# Recognition of a phage GroES-family chaperonin by a nanobody

The target is a GroES chaperonin family protein, or possibly one domain of it, from an uncultured Caudovirales phage.

Target sequence: MLINKNTVASGDIACFKLVNGDEIVAKVVELLGDGFLVNRPCTVIPSQQGLGLMQSLISADINTNITLSKSHVIMYAPVITDIENHYIRTTTGIQPAKSGIIT

Starting nanobody: QVQLQESGGGLVQPGGSLRLSCAASGSGFTILSMGWYRQAPGKQREQVATIYSDGSTYYADSVKGRFTISRDNAKNTVYLQMNSLKPEDTAVYYCNAHTLSVSGEFSESWGQGTQVTVSS

The predicted pose of the binder on its target:
């Protein structure tokens, strides 16, 4: 049995399972009363290299903060370190301190 | 797809300076970061300096205070000013960019590399 104590805070990289079945990874900017203000939400997609990330709102500016309605989130949690590093590298190009050399 | 074109490499004496340039060309992308990696023979490629979309920068400890990265957003071009060069700076320098396409796809691109040789 998995017990998931989902507490997210501003600054966290978190994952969100939506009612439509999609999973989103995003930076939490601010907790709202009925949702989350997030930055760079990415939809998790299959990839030959494992977990892929695609910009969730492709018509929005990548820098724009986006409101995610809590009423459409089934579950959410901070991501594990490997996913956090992948997300940061993918969405910004920042190389997390413990990443290997990129080739 | 973005293409990266590097210039400015060459042979220089220890203590000298070089300025590398990297221009990004193509259409349908937003640049998330641009910067420089280097690879000496028999060694793994290492990050040297990067400028991110918010203007923040990264420098490897071995180059801090000697190298300066800058950006010309109108030209989608980054520059690496390399001062006080040392023999251990000898490497092939590769431009690197992380981009986001208009279709929402993230990409990483590399230039062809430019040789920097620091020797007397």

The site comprises a helical stretch of the target from Arg89 to Thr92, the loop that follows it, strands bearing Cys42, Met54 and Gln55, and nearby loops carrying Arg40, Ile58, Ile62 and Asn63. Numbering runs sequentially along each chain and follows no antibody scheme.

In the starting binder's third recognition loop, CDR3, His98 rests on target Gly93, Leu100 meets target Gln55 and Ile62, and Phe106 spans strands and helix. Leu32 in CDR1 touches target Thr91, Tyr52 in CDR2 covers target Ile94, and the framework reaches target Gln95.

All structures and binding outcomes here are computed predictions, not measurements.

## Step 1: histidine 98 to leucine, valine 102 to proline

Predicted binding strength for this double variant is far lower than for the starting design. Beforehand, His98 lies against target Gly93 and Val102 grazes target Ile58. Afterward the binder cannot be placed reliably, and neither substitution can be singled out. Both are dropped.

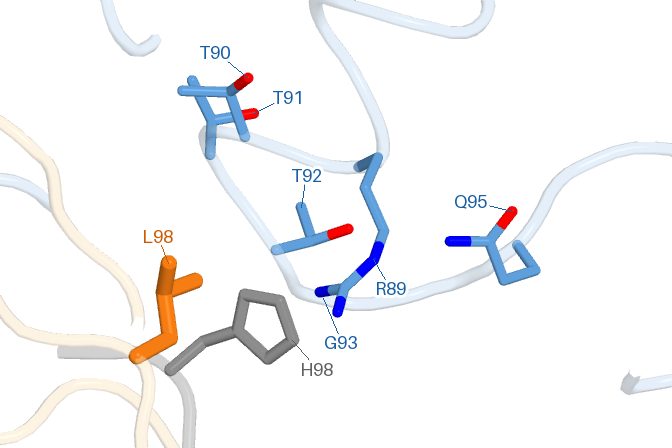
Histidine 98 to leucine beside target Arg89 to Gly93, with the old side chain gray, the new one orange and target residues blue. Each close-up shows one of several predicted models, with close polar atoms joined by dashes; the text goes by what most predictions agree on, which may be fewer bonds.

## Step 2: tyrosine 52 to serine, leucine 100 to phenylalanine

This mutant is predicted to bind more avidly than the starting design. Ser52 trades tyrosine's contact with target Ile94 for a hydrogen bond to the backbone of target Thr92. Phe100 keeps leucine's partners and adds target Ile58, plausibly because the ring covers more nonpolar surface.

The binder also shifts. Its Ser33 and Gln47 bond to the target backbone at Thr92 and Gly93, its Thr30 meets target Ile62, and its Leu32 and Phe106 draw away from target Thr91. The credit cannot be divided, and both substitutions are carried forward.

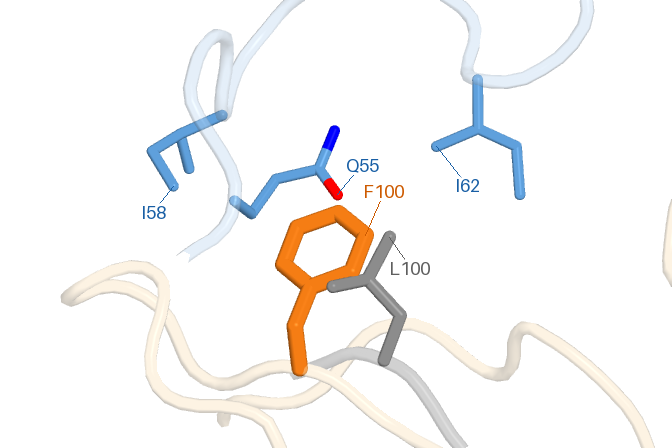
Leucine 100 to phenylalanine, with target Gln55, Ile58 and Ile62.

## Step 3: histidine 98 to tyrosine

As modelled, tyrosine here strongly disfavors complex formation relative to the best design so far. His98 contacts target Arg89 and Gly93 and hydrogen bonds to that arginine's backbone. The variant yields no dependable arrangement, so the cause remains open. Histidine stays.

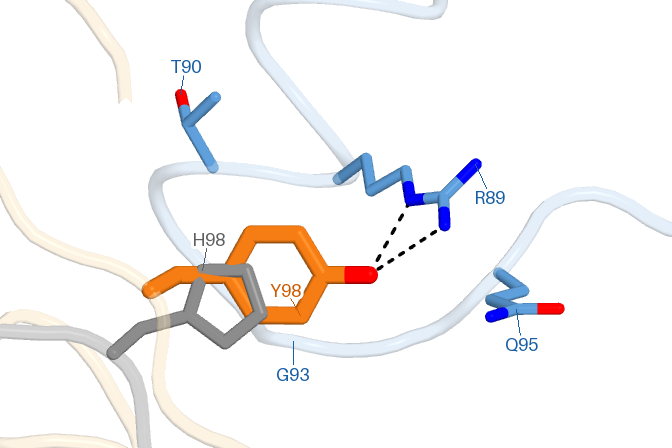
Histidine 98 to tyrosine, near target Arg89, Thr90 and Gly93.

## Step 4: leucine 32 to isoleucine

Predicted binding improves with isoleucine at position 32. Leucine only brushes target Ile62, Thr90 and Thr91, whereas isoleucine settles against that Ile62 and Thr91. The two side chains are isomers, which suggests a gain from shape alone. Binder Ser53 also acquires a backbone hydrogen bond to target Asn63. The substitution is kept.

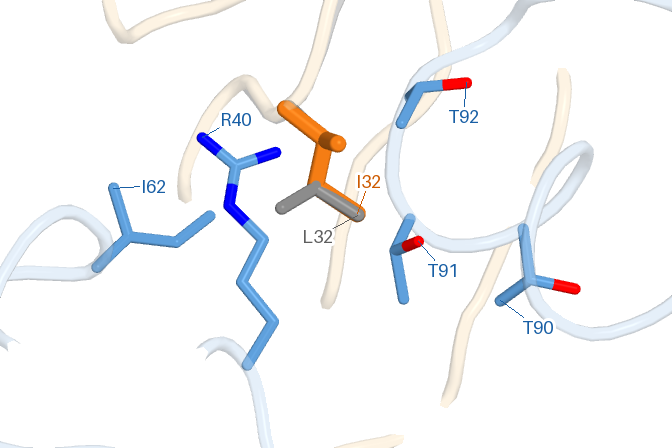
Leucine 32 to isoleucine, among target Ile62, Thr90 and Thr91.

## Step 5: glycine 104 to aspartate

Aspartate at this CDR3 position is expected to lower affinity sharply. Gly104 makes a backbone-to-backbone hydrogen bond with target Gln55. Asp104 retains it and adds contacts with target Met54 and Ile58, but a carboxylate probably pays to shed water beside these nonpolar groups. The loop may also need glycine's flexibility. Glycine stays.

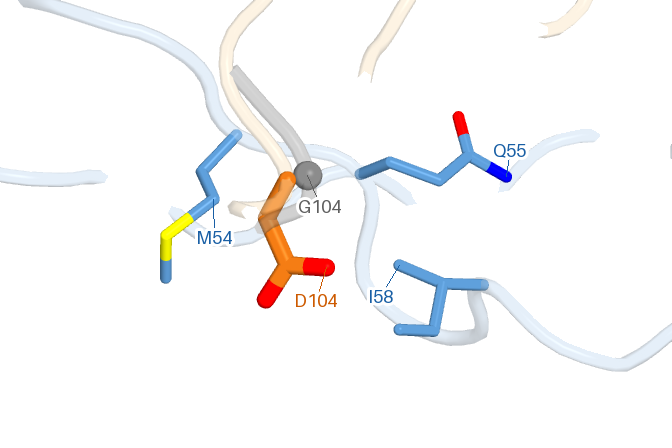
Glycine 104 to aspartate, with target Met54, Gln55 and Ile58.

## Step 6: serine 53 to aspartate

Computed binding strength for the aspartate variant falls far below that of the best design so far. Ser53, in CDR2, hydrogen bonds to target Arg40 and Asn63; aspartate exchanges these bonds for a salt bridge to the arginine.

Although binder His98 and Phe106 gain contacts on the helix, Ile32, Thr50 and Phe100 lose their hold on target Thr91, Ile94 and Ile58, respectively. The charge pair apparently cannot repay these losses, and it is discarded.

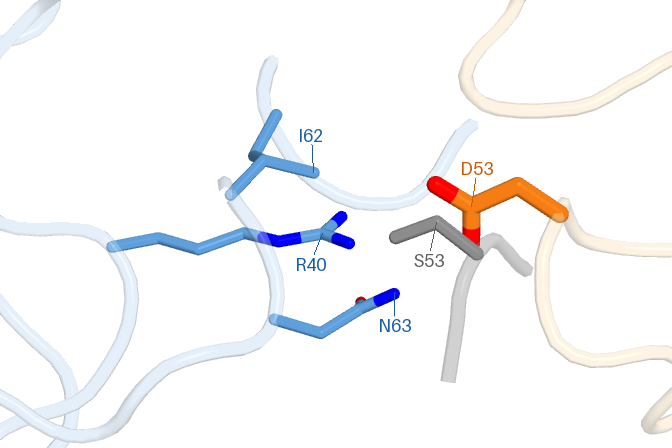
Serine 53 to aspartate, with target Arg40, Ile62 and Asn63.

## Step 7: glycine 104 to isoleucine

The isoleucine mutant is predicted to bind far less avidly than the best design so far, and is dropped. No trustworthy complex emerges. Since glycine pairs directly with the backbone of target Gln55, a branched side chain may obstruct that close approach.

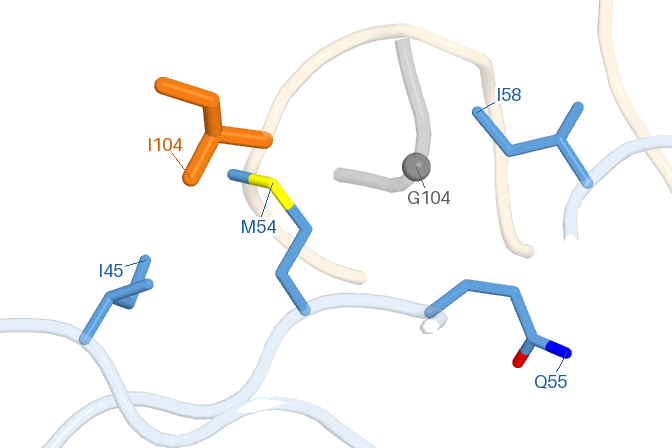
Glycine 104 to isoleucine, laid onto the earlier design's pose beside target Ile45, Met54, Gln55 and Ile58.

## Step 8: histidine 98 to asparagine

Asparagine is predicted to leave complex formation about unaffected. Histidine leans on target Arg89 and Gly93, which the smaller amide hardly reaches, so this packing appears to contribute little. With nothing gained, histidine remains.

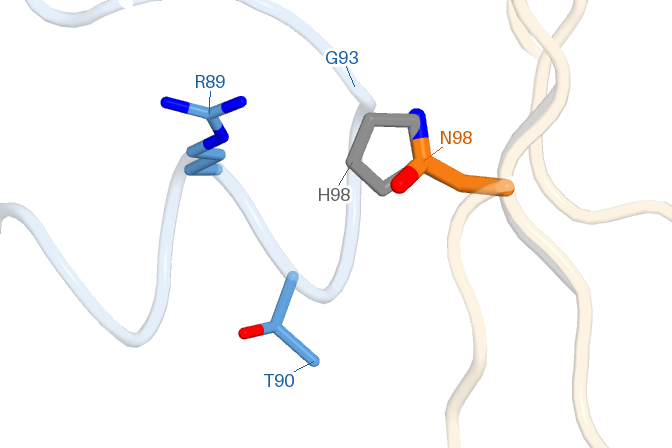
Histidine 98 to asparagine, near target Arg89, Thr90 and Gly93.

## Step 9: serine 53 to glutamine

Modelled binding is roughly preserved with glutamine at position 53. Serine's hydrogen bonds to target Arg40 and Asn63 give way to packing against target Ile62. The longer neutral side chain may simply compensate for one interaction with another. Serine is retained.

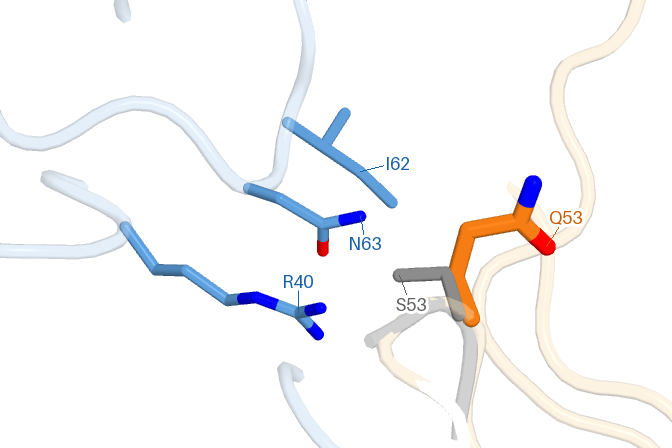
Serine 53 to glutamine, with target Arg40, Ile62 and Asn63.

## Step 10: serine 53 to aspartate, phenylalanine 100 to leucine

Together these substitutions are expected to lower affinity, and neither is kept. Asp53 again replaces serine's hydrogen bonds with a salt bridge to target Arg40, while Leu100 falls short of target Ile58. Among other adjustments, binder Phe106 takes over from Ile32 on target Thr91. The contacts do not clearly explain why the pair costs less than aspartate alone.

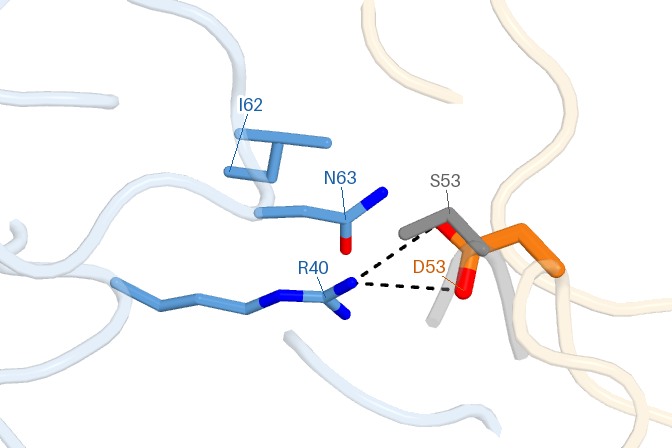
Serine 53 to aspartate, beside target Arg40, Ile62 and Asn63.

## Step 11: glycine 104 to valine

Predicted binding strength for the valine variant is far lower than for the best design so far. Its placement is too uncertain to show what becomes of the backbone bond to target Gln55. Valine is smaller than isoleucine but likewise branches next to the backbone, which may restrict the loop. Glycine stays.

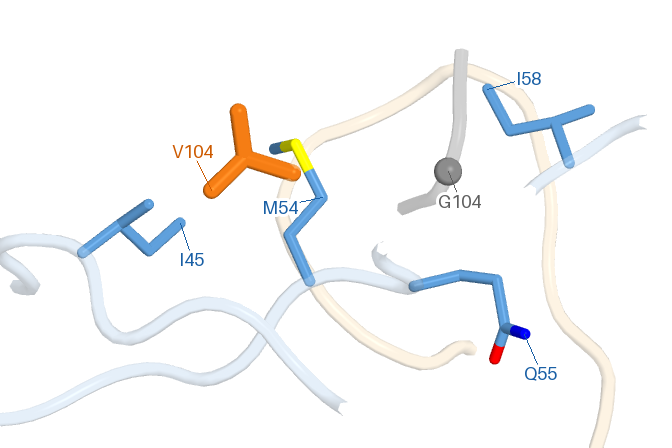
Glycine 104 to valine, laid onto the earlier design's pose beside target Ile45, Met54, Gln55 and Ile58.

## Step 12: serine 52 to valine

The Val52 mutant is expected to bind more avidly than the best design so far. Serine's hydrogen bond to the backbone of target Thr92 disappears, and valine nestles against target Thr92 and Ile94. A hydroxyl can bond to water just as readily, so covering this patch with methyl groups may be worth more. Valine is carried forward.

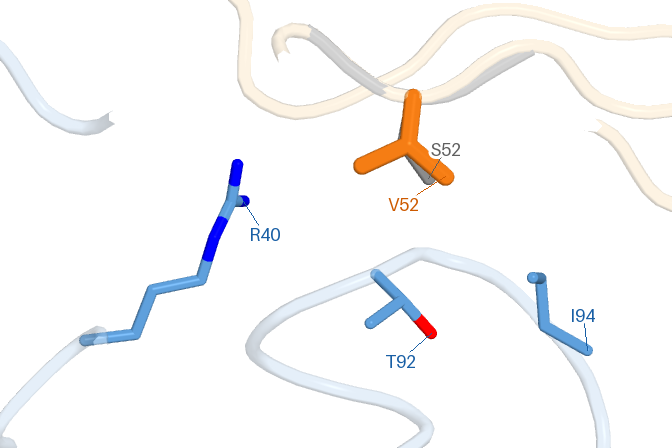
Serine 52 to valine, with target Arg40, Thr92 and Ile94.

## Step 13: valine 52 to tyrosine, histidine 98 to tyrosine

By prediction, this pair strongly disfavors complex formation, and it is dropped. Val52 rests on target Thr92 and Ile94, and His98 on target Gly93, but with tyrosines in their places no reliable complex forms. Added bulk is a possible cause, though this step alone cannot locate it.

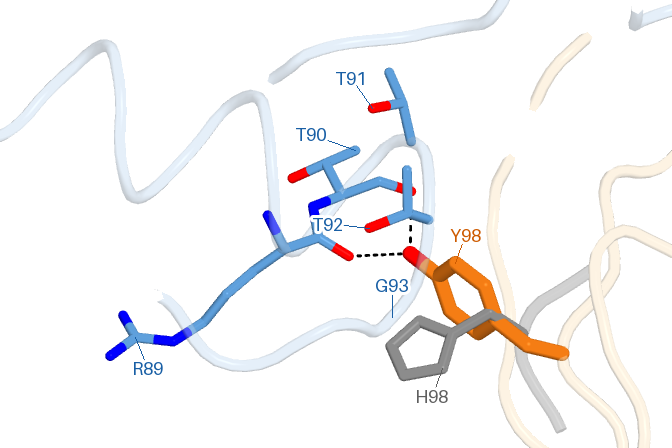
Histidine 98 to tyrosine, along target Arg89 to Gly93.

## Step 14: phenylalanine 100 to glycine

Computed binding is impaired with glycine at position 100. The ring spans target Gln55, Ile58 and Ile62, whereas glycine scarcely meets the glutamine, so the loss probably reflects uncovered nonpolar surface. A salt bridge from binder Glu108 to target Arg89 also disappears. Phenylalanine stays.

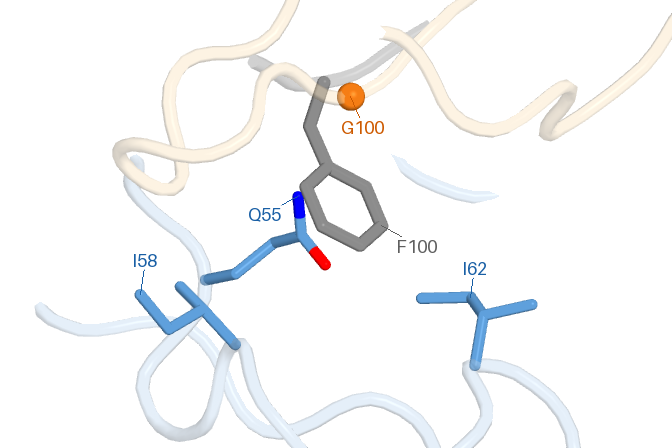
Phenylalanine 100 to glycine, with target Gln55, Ile58 and Ile62.

## Step 15: histidine 98 to tyrosine

This substitution is expected to leave affinity roughly intact, and is not adopted. Tyr98 keeps histidine's contact with target Gly93 and adds target Arg89, which loses its salt bridge to binder Glu108. The effects may cancel.

The same substitution is very costly in step 3, before binder Ile32 and Val52 are present, so its effect evidently depends on context. Comparison with step 13 also implicates tyrosine 52 in that loss, at least alongside Tyr98.

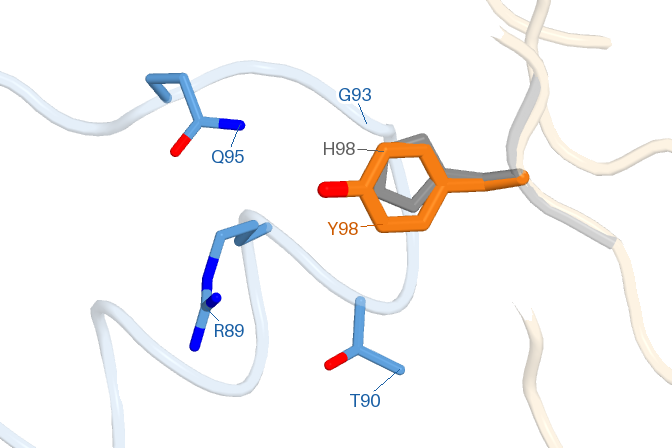
Histidine 98 to tyrosine, near target Arg89, Gly93 and Gln95.

## Step 16: phenylalanine 100 to leucine

Modelled binding strength for the leucine variant is lower than for the best design so far. Leucine holds target Gln55 and Ile62 but misses target Ile58. Elsewhere, binder Tyr37 and Phe106 gain contacts while Ile32 and Asp54 lose them. This isolated reversal supports a contribution from the ring itself, which is retained.

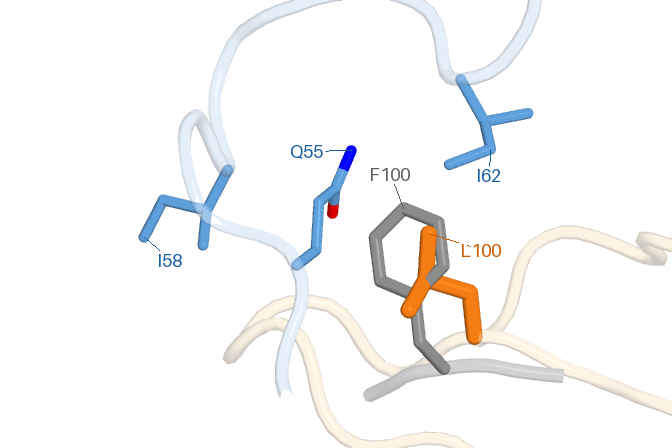
Phenylalanine 100 to leucine, with target Gln55, Ile58 and Ile62.

## Step 17: glycine 104 to valine

The Val104 mutant is predicted to bind far less avidly than the best design so far. This time the complex can be modelled: valine touches target Met54 and Ile58, but the backbone bond to target Gln55 is gone. Since aspartate keeps that bond and also fares badly, the shared problem is probably the presence of a side chain. Glycine stays.

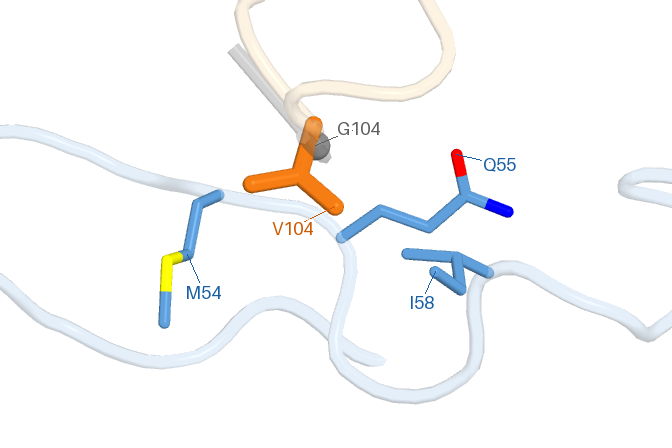
Glycine 104 to valine, with target Met54, Gln55 and Ile58.

## Step 18: histidine 98 to glutamate, phenylalanine 100 to histidine

These substitutions are predicted to disfavor complex formation strongly, and both are dropped. Glu98 loosens histidine's contact with target Gly93 and only skims target Arg89, forming no salt bridge. His100 keeps target Gln55 but loses both isoleucines. A polar ring plausibly suits that patch poorly, although the two effects cannot be separated.

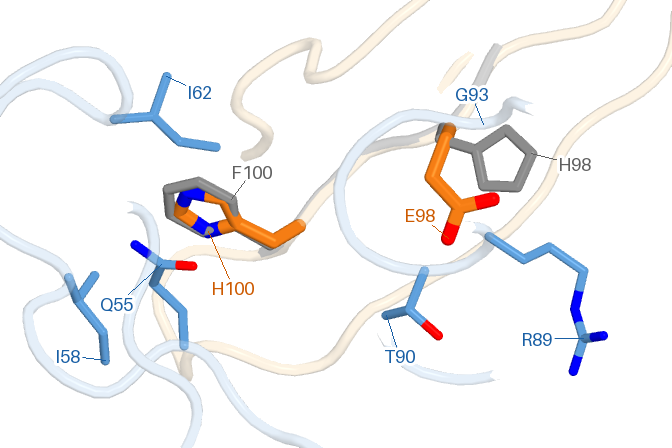
Histidine 98 to glutamate and phenylalanine 100 to histidine, with target Gln55, Ile58, Ile62, Arg89 and Gly93.

## The resulting design

The best design overall comes from step 12. Relative to the start it carries leucine 32 to isoleucine, tyrosine 52 to valine and leucine 100 to phenylalanine. Its predicted binding is far better, and its interface is modelled with confidence.

Final sequence: QVQLQESGGGLVQPGGSLRLSCAASGSGFTIISMGWYRQAPGKQREQVATIVSDGSTYYADSVKGRFTISRDNAKNTVYLQMNSLKPEDTAVYYCNAHTFSVSGEFSESWGQGTQVTVSS

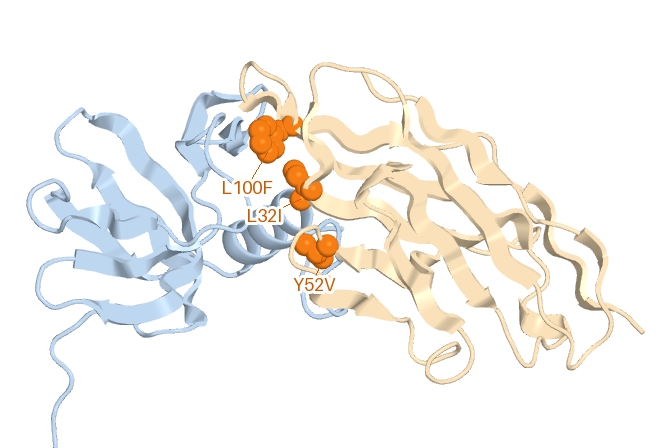
The whole final complex, with the target pale blue, the binder pale orange and side chains that differ from the start as orange spheres.

## What this target wants from a binder

The predictions favor nonpolar side chains shaped to their patches: isoleucine at binder position 32 against target Ile62 and Thr91, compact valine at 52 against target Thr92 and Ile94, and phenylalanine at 100 across target Gln55, Ile58 and Ile62. Binder Phe106, never varied, covers the target strands, while binder Thr50 and Tyr58 also meet target Ile94.

Polar contacts surround this packing. Binder Ser33, Gln47 and Gly104 bond to the target backbone, and Glu108 pairs with target Arg89. Binder position 53, facing target Arg40 and Asn63, favors neutral serine or glutamine. Position 98 accepts histidine or asparagine, and tyrosine only in one of the settings tried.

The predictions disfavor replacing glycine at 104, aspartate at 53 despite its salt bridge, smaller side chains at 100, and tyrosines at both 52 and 98. Above all, they favor adding nonpolar contact where it leaves the close approach of the two backbones undisturbed.